The target is a bacterial OmpA-like domain-containing protein.

Target sequence: MFLNAGNDLGVVAAGVGSDLFEVLGLNPIYFDLDKDKIRNDAEVELRKVVAVLKKYPSMKIDVRSHTDSRANDAYNMDLSNRRAQSTIAWLVENGGIEASRLSGQGYGETQLVNECANGVDCSEGKHQLNRRSEFIIVE

Starting minibinder sequence: NRRILETLKILLELRIIFLEIALAEGVGDRPQYDGPGDPDNPDGPYYPRYASKEQQKREREEAKEMLKIVRKLLQ

The two are predicted to dock like this:
């Protein structure tokens, strides 16, 4: 699995459009129910994201943020947008990453990672996996 | 071949960076987020499972040694 670090990596498979998790084995960051606050465990993952972005200064990232399925669509769209904004703000303010390298938006509950849609009984752990921000390489 | 060695170099460099961040923060390098977390508290907050600090230090030194070898082979 390879990265394009300003085209220094002569064998880099194109990572554009790829989830940063899949390219580098980084995890999404996760949120508590109804929260857009960056958790302490998420800060560790974000420092890894910052390290990648500093090592590959031409890389740009799209932040894609999500909710679980347990509230209405309008609420979840707003919450997921706030999660994307909190994620980007952390990378800019704490990571020193230029805002021009980051984009992002919420997707509400439209892109669940499991079967836990409306009407399905799931454990809190399964719902937790949907409350997340993902990092997609866009350039 | 050279392409494999260049890939391995990048992965080792990033692995060392990630281990150094985890060690500096006092947490693990490779969290697992693919389940409910703590088996003894499956409905609780999702907590990643990390390798011990001693294991992380050992893995960092192993990655550094492998990186030395890979860099020599790429010269």
């Amino acid at each position: 699995m390879f990265l394009n670090a300003g085209n220094d990596l002569g064998v880099v498979a194109a990572g554009v459009g790829s989830d940063l998790f899949e390219v580098l084995g980084l995890n999404p960051i996760y949120f508590d129910l109804d929260k857009d606050k960056i958790r302490n465990d998420a800060e560790v993952e974000l420092r890894k994201v910052v390290a990648v972005l500093k090592k590959y200064p031409s890389m740009k990232i799209d932040v894609r943020s999500h909710t679980d399925s347990r509230a209405n669509d309008a609420y979840n769209m707003d919450l997921s947008n706030r999660r994307a904004q909190s994620t980007i703000a952390w990378l800019v303010e704490n990571g020193g990453i230029e805002a021009s390298r980051l984009s992002g938006q919420g997707y509400g509950e439209t892109q669940l990672v499991n079967e836990c849609a409306n009407g399905v009984d799931c454990s809190e752990g399964k719902h937790q996996l949907n409350r997340r921000s993902e990092f997609i390489i866009v350039e | 071949n050279r392409r494999i060695l260049e890939t391995l170099k990048i992965l080792l460099e990033l692995r060392i960076i990630f281990l150094e961040i985890a060690l500096a923060e006092g947490v693990g390098d490779r969290p697992q987020y693919d389940g409910p977390g703590d088996p003894d508290n499956p409905d609780g907050p999702y907590y990643p499972r990390y390798a011990s600090k001693e294991q992380q230090k050992r893995e960092r030194e192993e990655a550094k040694e492998m990186l030395k070898i890979v860099r020599k082979l790429l010269q």

All structures and binding effects described here are inferred by computation, not observed in experiments.

The first variant changes binder leucine 14 to methionine and is expected to bind about as well as the starting design. Leu14, in the first helix, rests against target Leu24, Lys55 and Tyr56. Methionine, also nonpolar, trades Lys55 for Val52. As the pose shifts, binder Glu13 loses its salt bridge to Lys55 but hydrogen-bonds to Tyr56, so gains and losses may cancel. The starting design remains the parent.

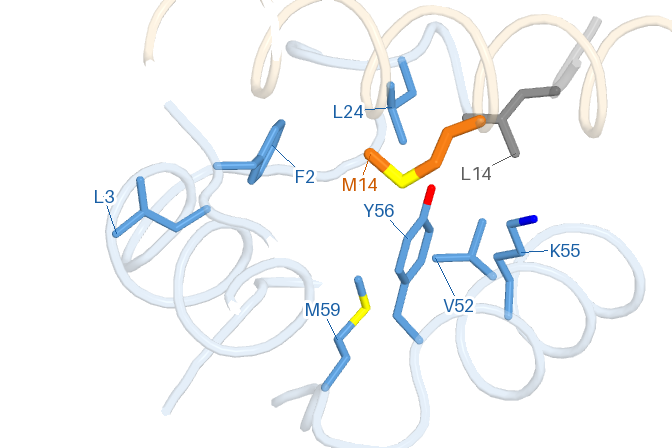
Leucine 14 to methionine near target Leu24, Val52, Lys55 and Tyr56, with the old side chain gray, the new one orange and target residues blue. Only one of the repeated predictions is pictured each time, with dashes for its possible hydrogen bonds; the text counts only contacts that most of the models share.

Changing isoleucine 21 to tyrosine is expected to give a weaker binder. In the parent, this first-helix residue lies against target Arg47 and Lys48, but the variant cannot be placed reliably. The larger ring may fit poorly against the target helix.

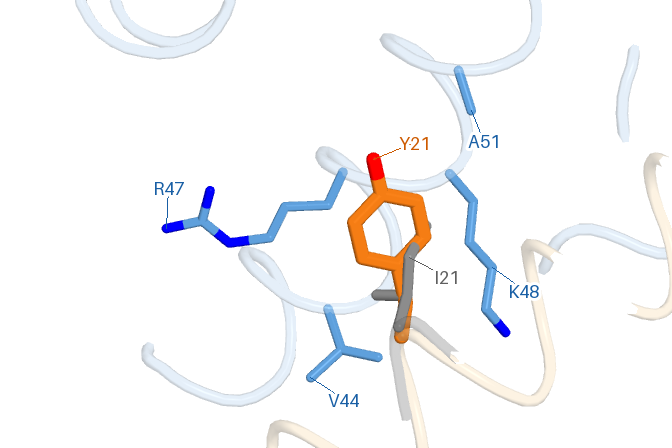
Isoleucine 21 to tyrosine beside target Val44, Arg47, Lys48 and Ala51.

A variant combining arginine 3 to phenylalanine, phenylalanine 18 to tryptophan and aspartate 43 to serine is also expected to bind more weakly. Binder Arg3 and Asp43 only graze the target, whereas Phe18, in the first helix, sits against target Leu26, Lys48 and Val52. Crowding by tryptophan is plausible, but the pose is uncertain and no substitution is isolated.

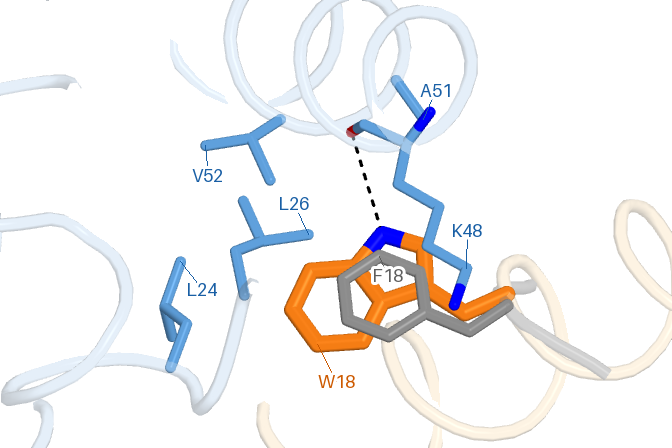
Phenylalanine 18 to tryptophan among target Leu24, Leu26, Lys48 and Val52.

With leucine 14 changed to arginine, a much weaker binder is expected. No dependable pose emerges. Arginine would bring a positive charge to a largely nonpolar patch beside target Lys55, which probably explains the loss.

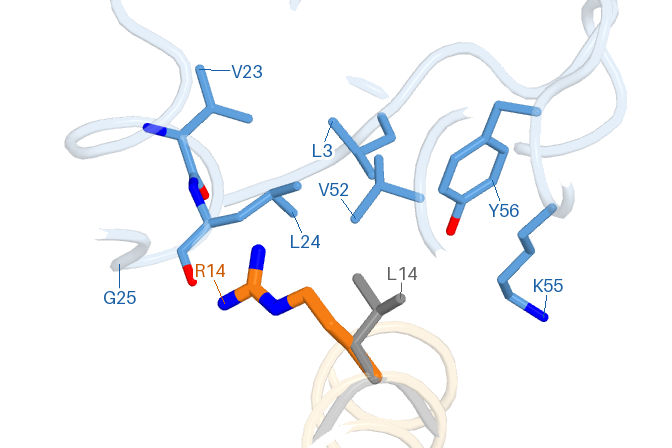
Leucine 14 to arginine, laid onto the parent's pose, near target Leu24, Lys55 and Tyr56.

Substituting leucine 14 to phenylalanine yields what is expected to be a stronger binder. The ring keeps the contacts with target Leu24, Lys55 and Tyr56 and adds Val52, apparently covering the patch more fully. The pose shifts, and binder loop residue Tyr47 meets target Arg39. This variant becomes the parent.

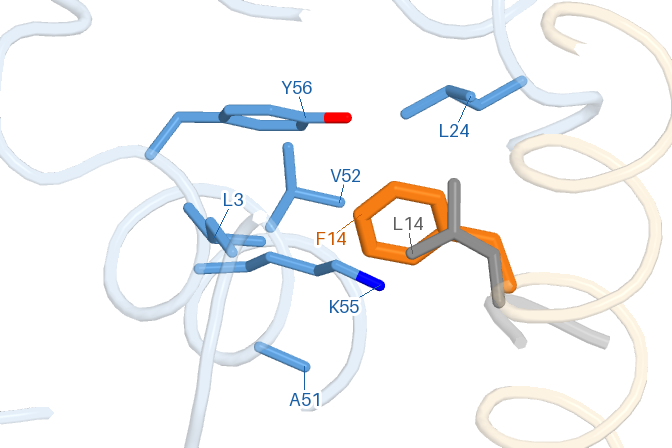
Leucine 14 to phenylalanine among target Leu24, Val52, Lys55 and Tyr56.

Threonine 7 to methionine leaves expected binding essentially unchanged. Neither side chain makes a lasting target contact from this early position in the first helix, and Thr7 is retained.

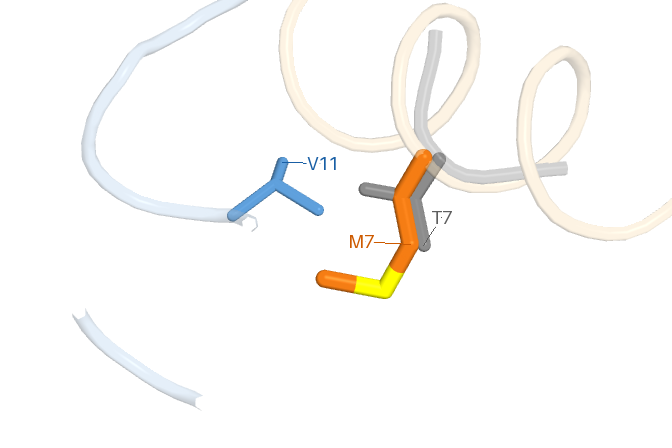
Threonine 7 to methionine near target Val11.

The variant carrying phenylalanine 14 to glycine is expected to be a far weaker binder. Contacts with target Val52, Lys55 and Tyr56 vanish, leaving only a faint touch on Leu24, and the shifted pose separates binder Tyr47 from target Arg39. Glycine probably leaves the patch uncovered and may also destabilize the helix.

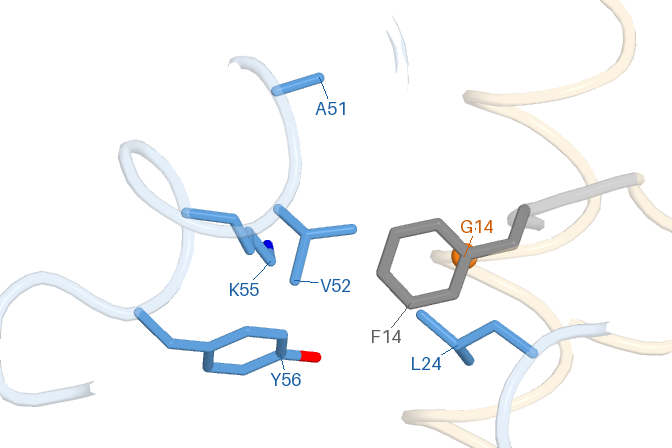
Phenylalanine 14 to glycine opposite target Leu24, Val52, Lys55 and Tyr56.

Together, glutamate 6 to aspartate, phenylalanine 18 to leucine and isoleucine 21 to tryptophan are expected to weaken binding sharply. Binder Glu6 has no persistent contact, but Phe18 and Ile21 flank target Lys48, and Phe18 also reaches Leu24, Leu26 and Val52. Shrinking one and enlarging the other may spoil the fit, although no reliable pose is obtained and the effects cannot be separated.

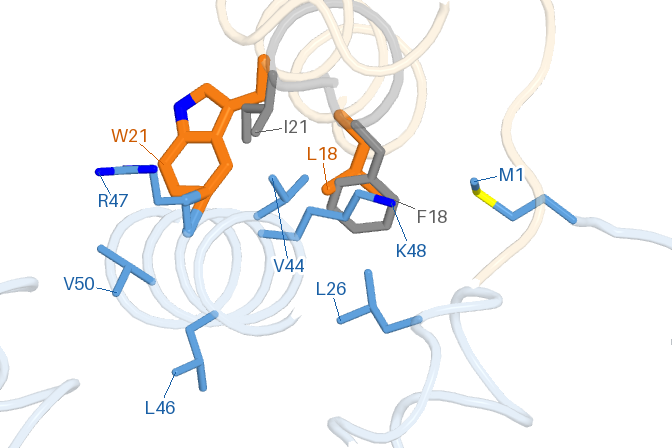
Phenylalanine 18 to leucine and isoleucine 21 to tryptophan near target Leu26, Val44, Arg47 and Lys48.

Alanine 22 to aspartate is expected to make the binder stronger. The first-helix alanine only brushes target Val44, whereas aspartate forms a salt bridge with Lys48. That attraction appears to outweigh the like charge of nearby target Glu45. Binder Pro36 also gains contact with target Gly125, and the variant becomes the parent.

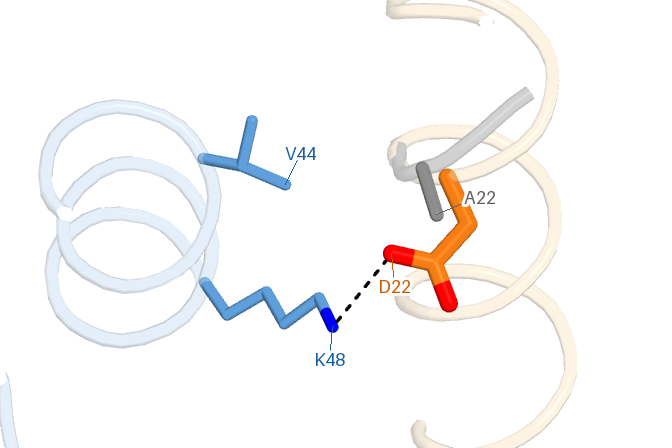
Alanine 22 to aspartate beside target Val44 and Lys48.

Little difference in binding is expected from proline 45 to tyrosine. This loop proline lightly contacts target Asp32, Arg39 and Gln128, while tyrosine settles against Asp32 alone. Binder Leu11 gains target Phe2 as Pro36 loses Gly125, an apparently even exchange, and Pro45 stays.

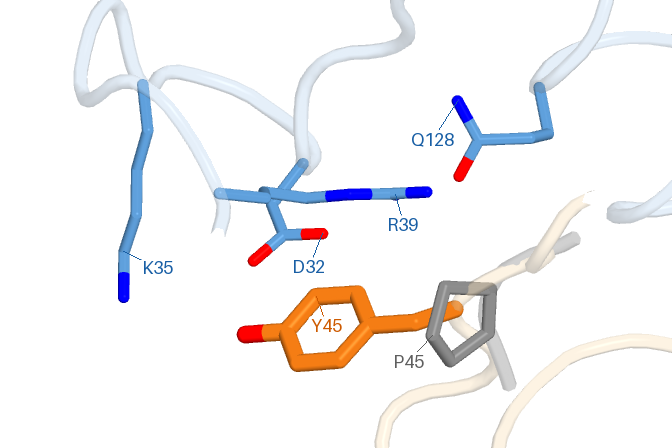
Proline 45 to tyrosine near target Asp32, Arg39 and Gln128.

The combination of arginine 3 to methionine, isoleucine 10 to leucine and isoleucine 21 to phenylalanine is expected to be a weaker binder. Met3 loses the arginine's contact with target Gly10, Leu10 sits more firmly against target Tyr56, and Phe21 exchanges target Arg47 for Ala51 while keeping Lys48. Every variant with an aromatic residue at position 21 has fared worse, which casts suspicion on Phe21 without establishing it as the cause.

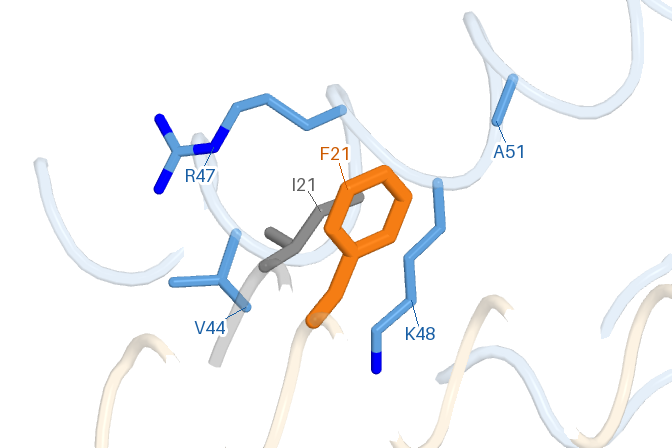
Isoleucine 21 to phenylalanine beside target Arg47, Lys48 and Ala51.

After proline 36 is changed to glutamate, the binder is expected to be neither stronger nor weaker. The loop proline lies against target Gly125, Lys126 and Leu129, while glutamate instead hydrogen-bonds to Ser123. The proline's contacts thus seem replaceable, though the parent is kept.

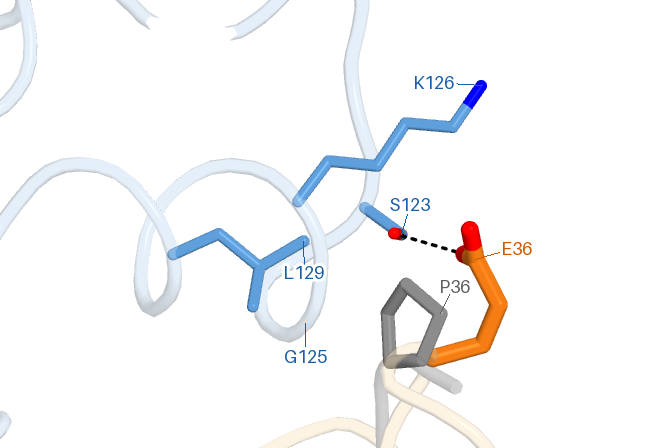
Proline 36 to glutamate near target Ser123, Gly125, Lys126 and Leu129.

On its own, isoleucine 10 to leucine has no appreciable effect on expected binding and is not adopted. Isoleucine skims target Leu3 and Tyr56, and leucine again makes fuller contact with Tyr56. The earlier triple variant therefore probably suffers from its substitutions at position 3, position 21 or both.

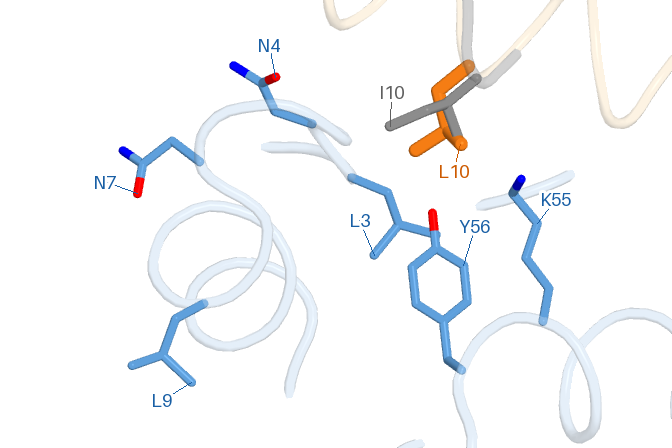
Isoleucine 10 to leucine near target Leu3 and Tyr56.

Phenylalanine 14 to asparagine is expected to bind on a par with the parent. Asparagine gives up target Val52 and Lys55, but keeps Leu24 and hydrogen-bonds to Tyr56, which may compensate. The site therefore seems to accept a small, neutral polar group as well as a nonpolar one. Phe14 is retained.

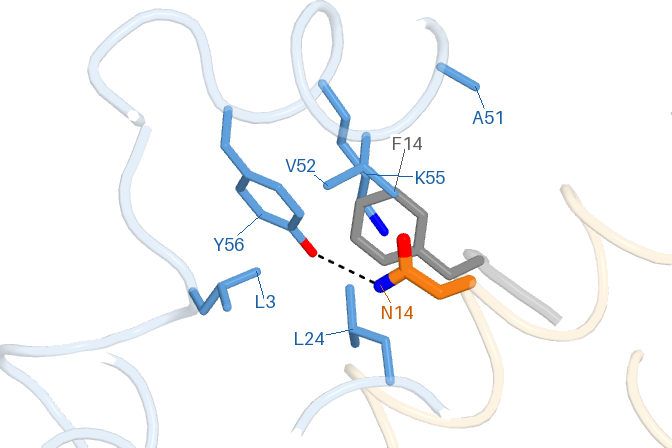
Phenylalanine 14 to asparagine among target Leu24, Val52, Lys55 and Tyr56.

A variant with tyrosine 33 to proline, aspartate 34 to proline and proline 36 to alanine is expected to be a stronger binder. In the parent, loop residues Tyr33 and Asp34 have no stable contacts, whereas Pro33 rests on target Asp41 and Pro34 on target Arg39. Ala36 relinquishes the contacts of Pro36. In the shifted pose, binder Tyr47 gains target Tyr30, while binder Tyr46 loses Tyr30, Gln128 and a backbone hydrogen bond to Arg39. The adjacent prolines may stiffen the loop favorably, but no single substitution can be credited. All three pass into the new parent.

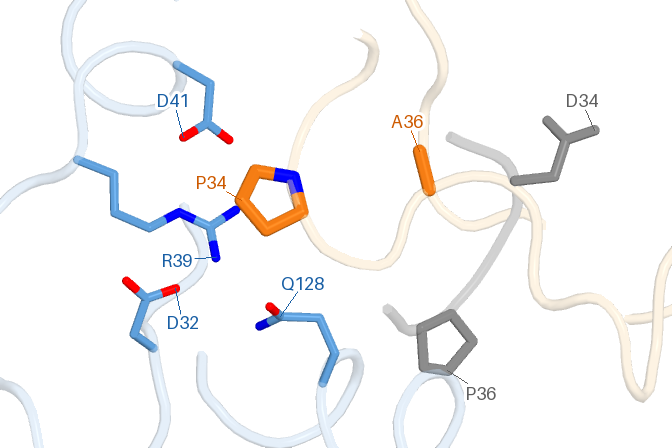
Proline 36 to alanine and aspartate 34 to proline near target Asp32, Arg39, Asp41 and Gln128, with the old binder laid onto the new pose.

Expected binding holds level when aspartate 38 to threonine, lysine 53 to arginine and methionine 66 to alanine are combined. These positions, the first in the loop and the others in the second helix, do not steadily engage the target before or after. Elsewhere, binder Thr7 and Leu11 reach target Phe2 and binder Asp43 hydrogen-bonds to target Ser123, while binder Tyr47 loses target Tyr30. The parent stands.

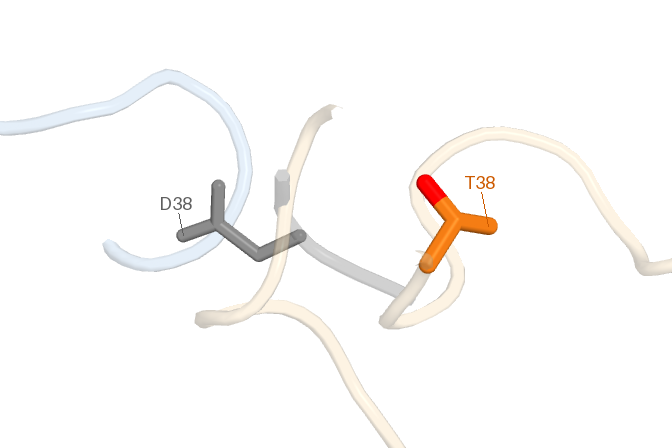
Aspartate 38 to threonine, with the old binder laid onto the new pose and no target residue close enough to be drawn.

Changing phenylalanine 18 to arginine produces what is expected to be a weaker binder. Arginine hydrogen-bonds to the backbone of target Leu24 and contacts Gly25 and Lys48, but abandons Leu26 and Val52. The pose shifts, breaking the salt bridge from binder Glu13 to target Lys55 and parting binder Pro33 from target Asp41. A positive charge beside Lys48 seems a poor replacement for the ring's nonpolar contacts, and Phe18 stays.

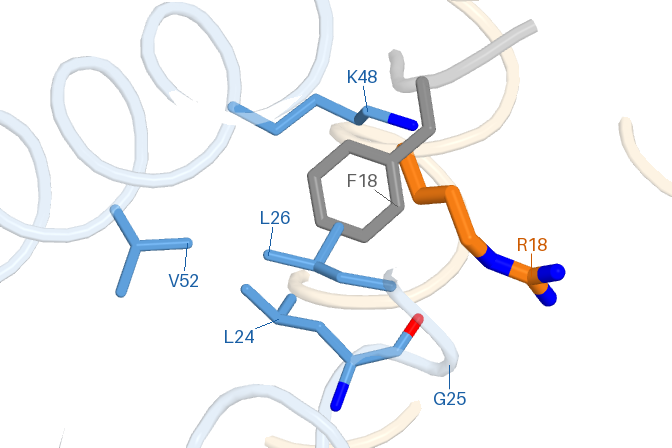
Phenylalanine 18 to arginine among target Leu24, Gly25, Leu26, Lys48 and Val52.

The best design overall carries leucine 14 to phenylalanine, alanine 22 to aspartate, tyrosine 33 to proline, aspartate 34 to proline and proline 36 to alanine. It is expected to be a much stronger binder than the starting design, and its interface is predicted with confidence.

Final sequence: NRRILETLKILLEFRIIFLEIDLAEGVGDRPQPPGAGDPDNPDGPYYPRYASKEQQKREREEAKEMLKIVRKLLQ

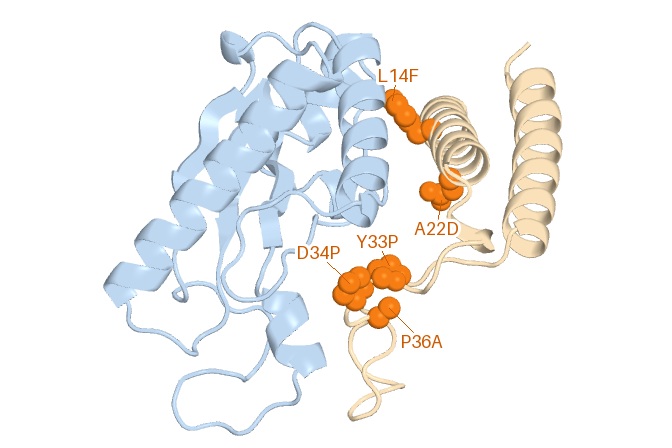
The final complex, with the target pale blue, the binder pale orange and side chains that differ from the start as orange spheres.

For this target, the predictions favor a binder helix that covers the nonpolar patch formed by target Leu24, Leu26, Val52 and Tyr56. Binder position 14 suits a neutral side chain that reaches Leu24 and Tyr56: phenylalanine improves on leucine, and asparagine, which adds a hydrogen bond, roughly matches phenylalanine. Phenylalanine at 18 and isoleucine at 21 fare better than every replacement tried, although several of those are tested only in combination.

Around this core, the predictions favor acidic side chains facing the target's basic residues, with binder Glu13 paired to Lys55, Asp22 to Lys48 and Glu25 to Arg47. In the loop, they favor Pro33, Pro34 and Ala36 as a set, with the prolines against target Asp41 and Arg39 and binder Tyr47 contacting target Tyr30, Arg39 and Leu129. They argue against arginine at 14 or 18, glycine at 14 and aromatic rings at 21, and suggest little gain from the substitutions tried at 7, 10 and 45 or in the second helix.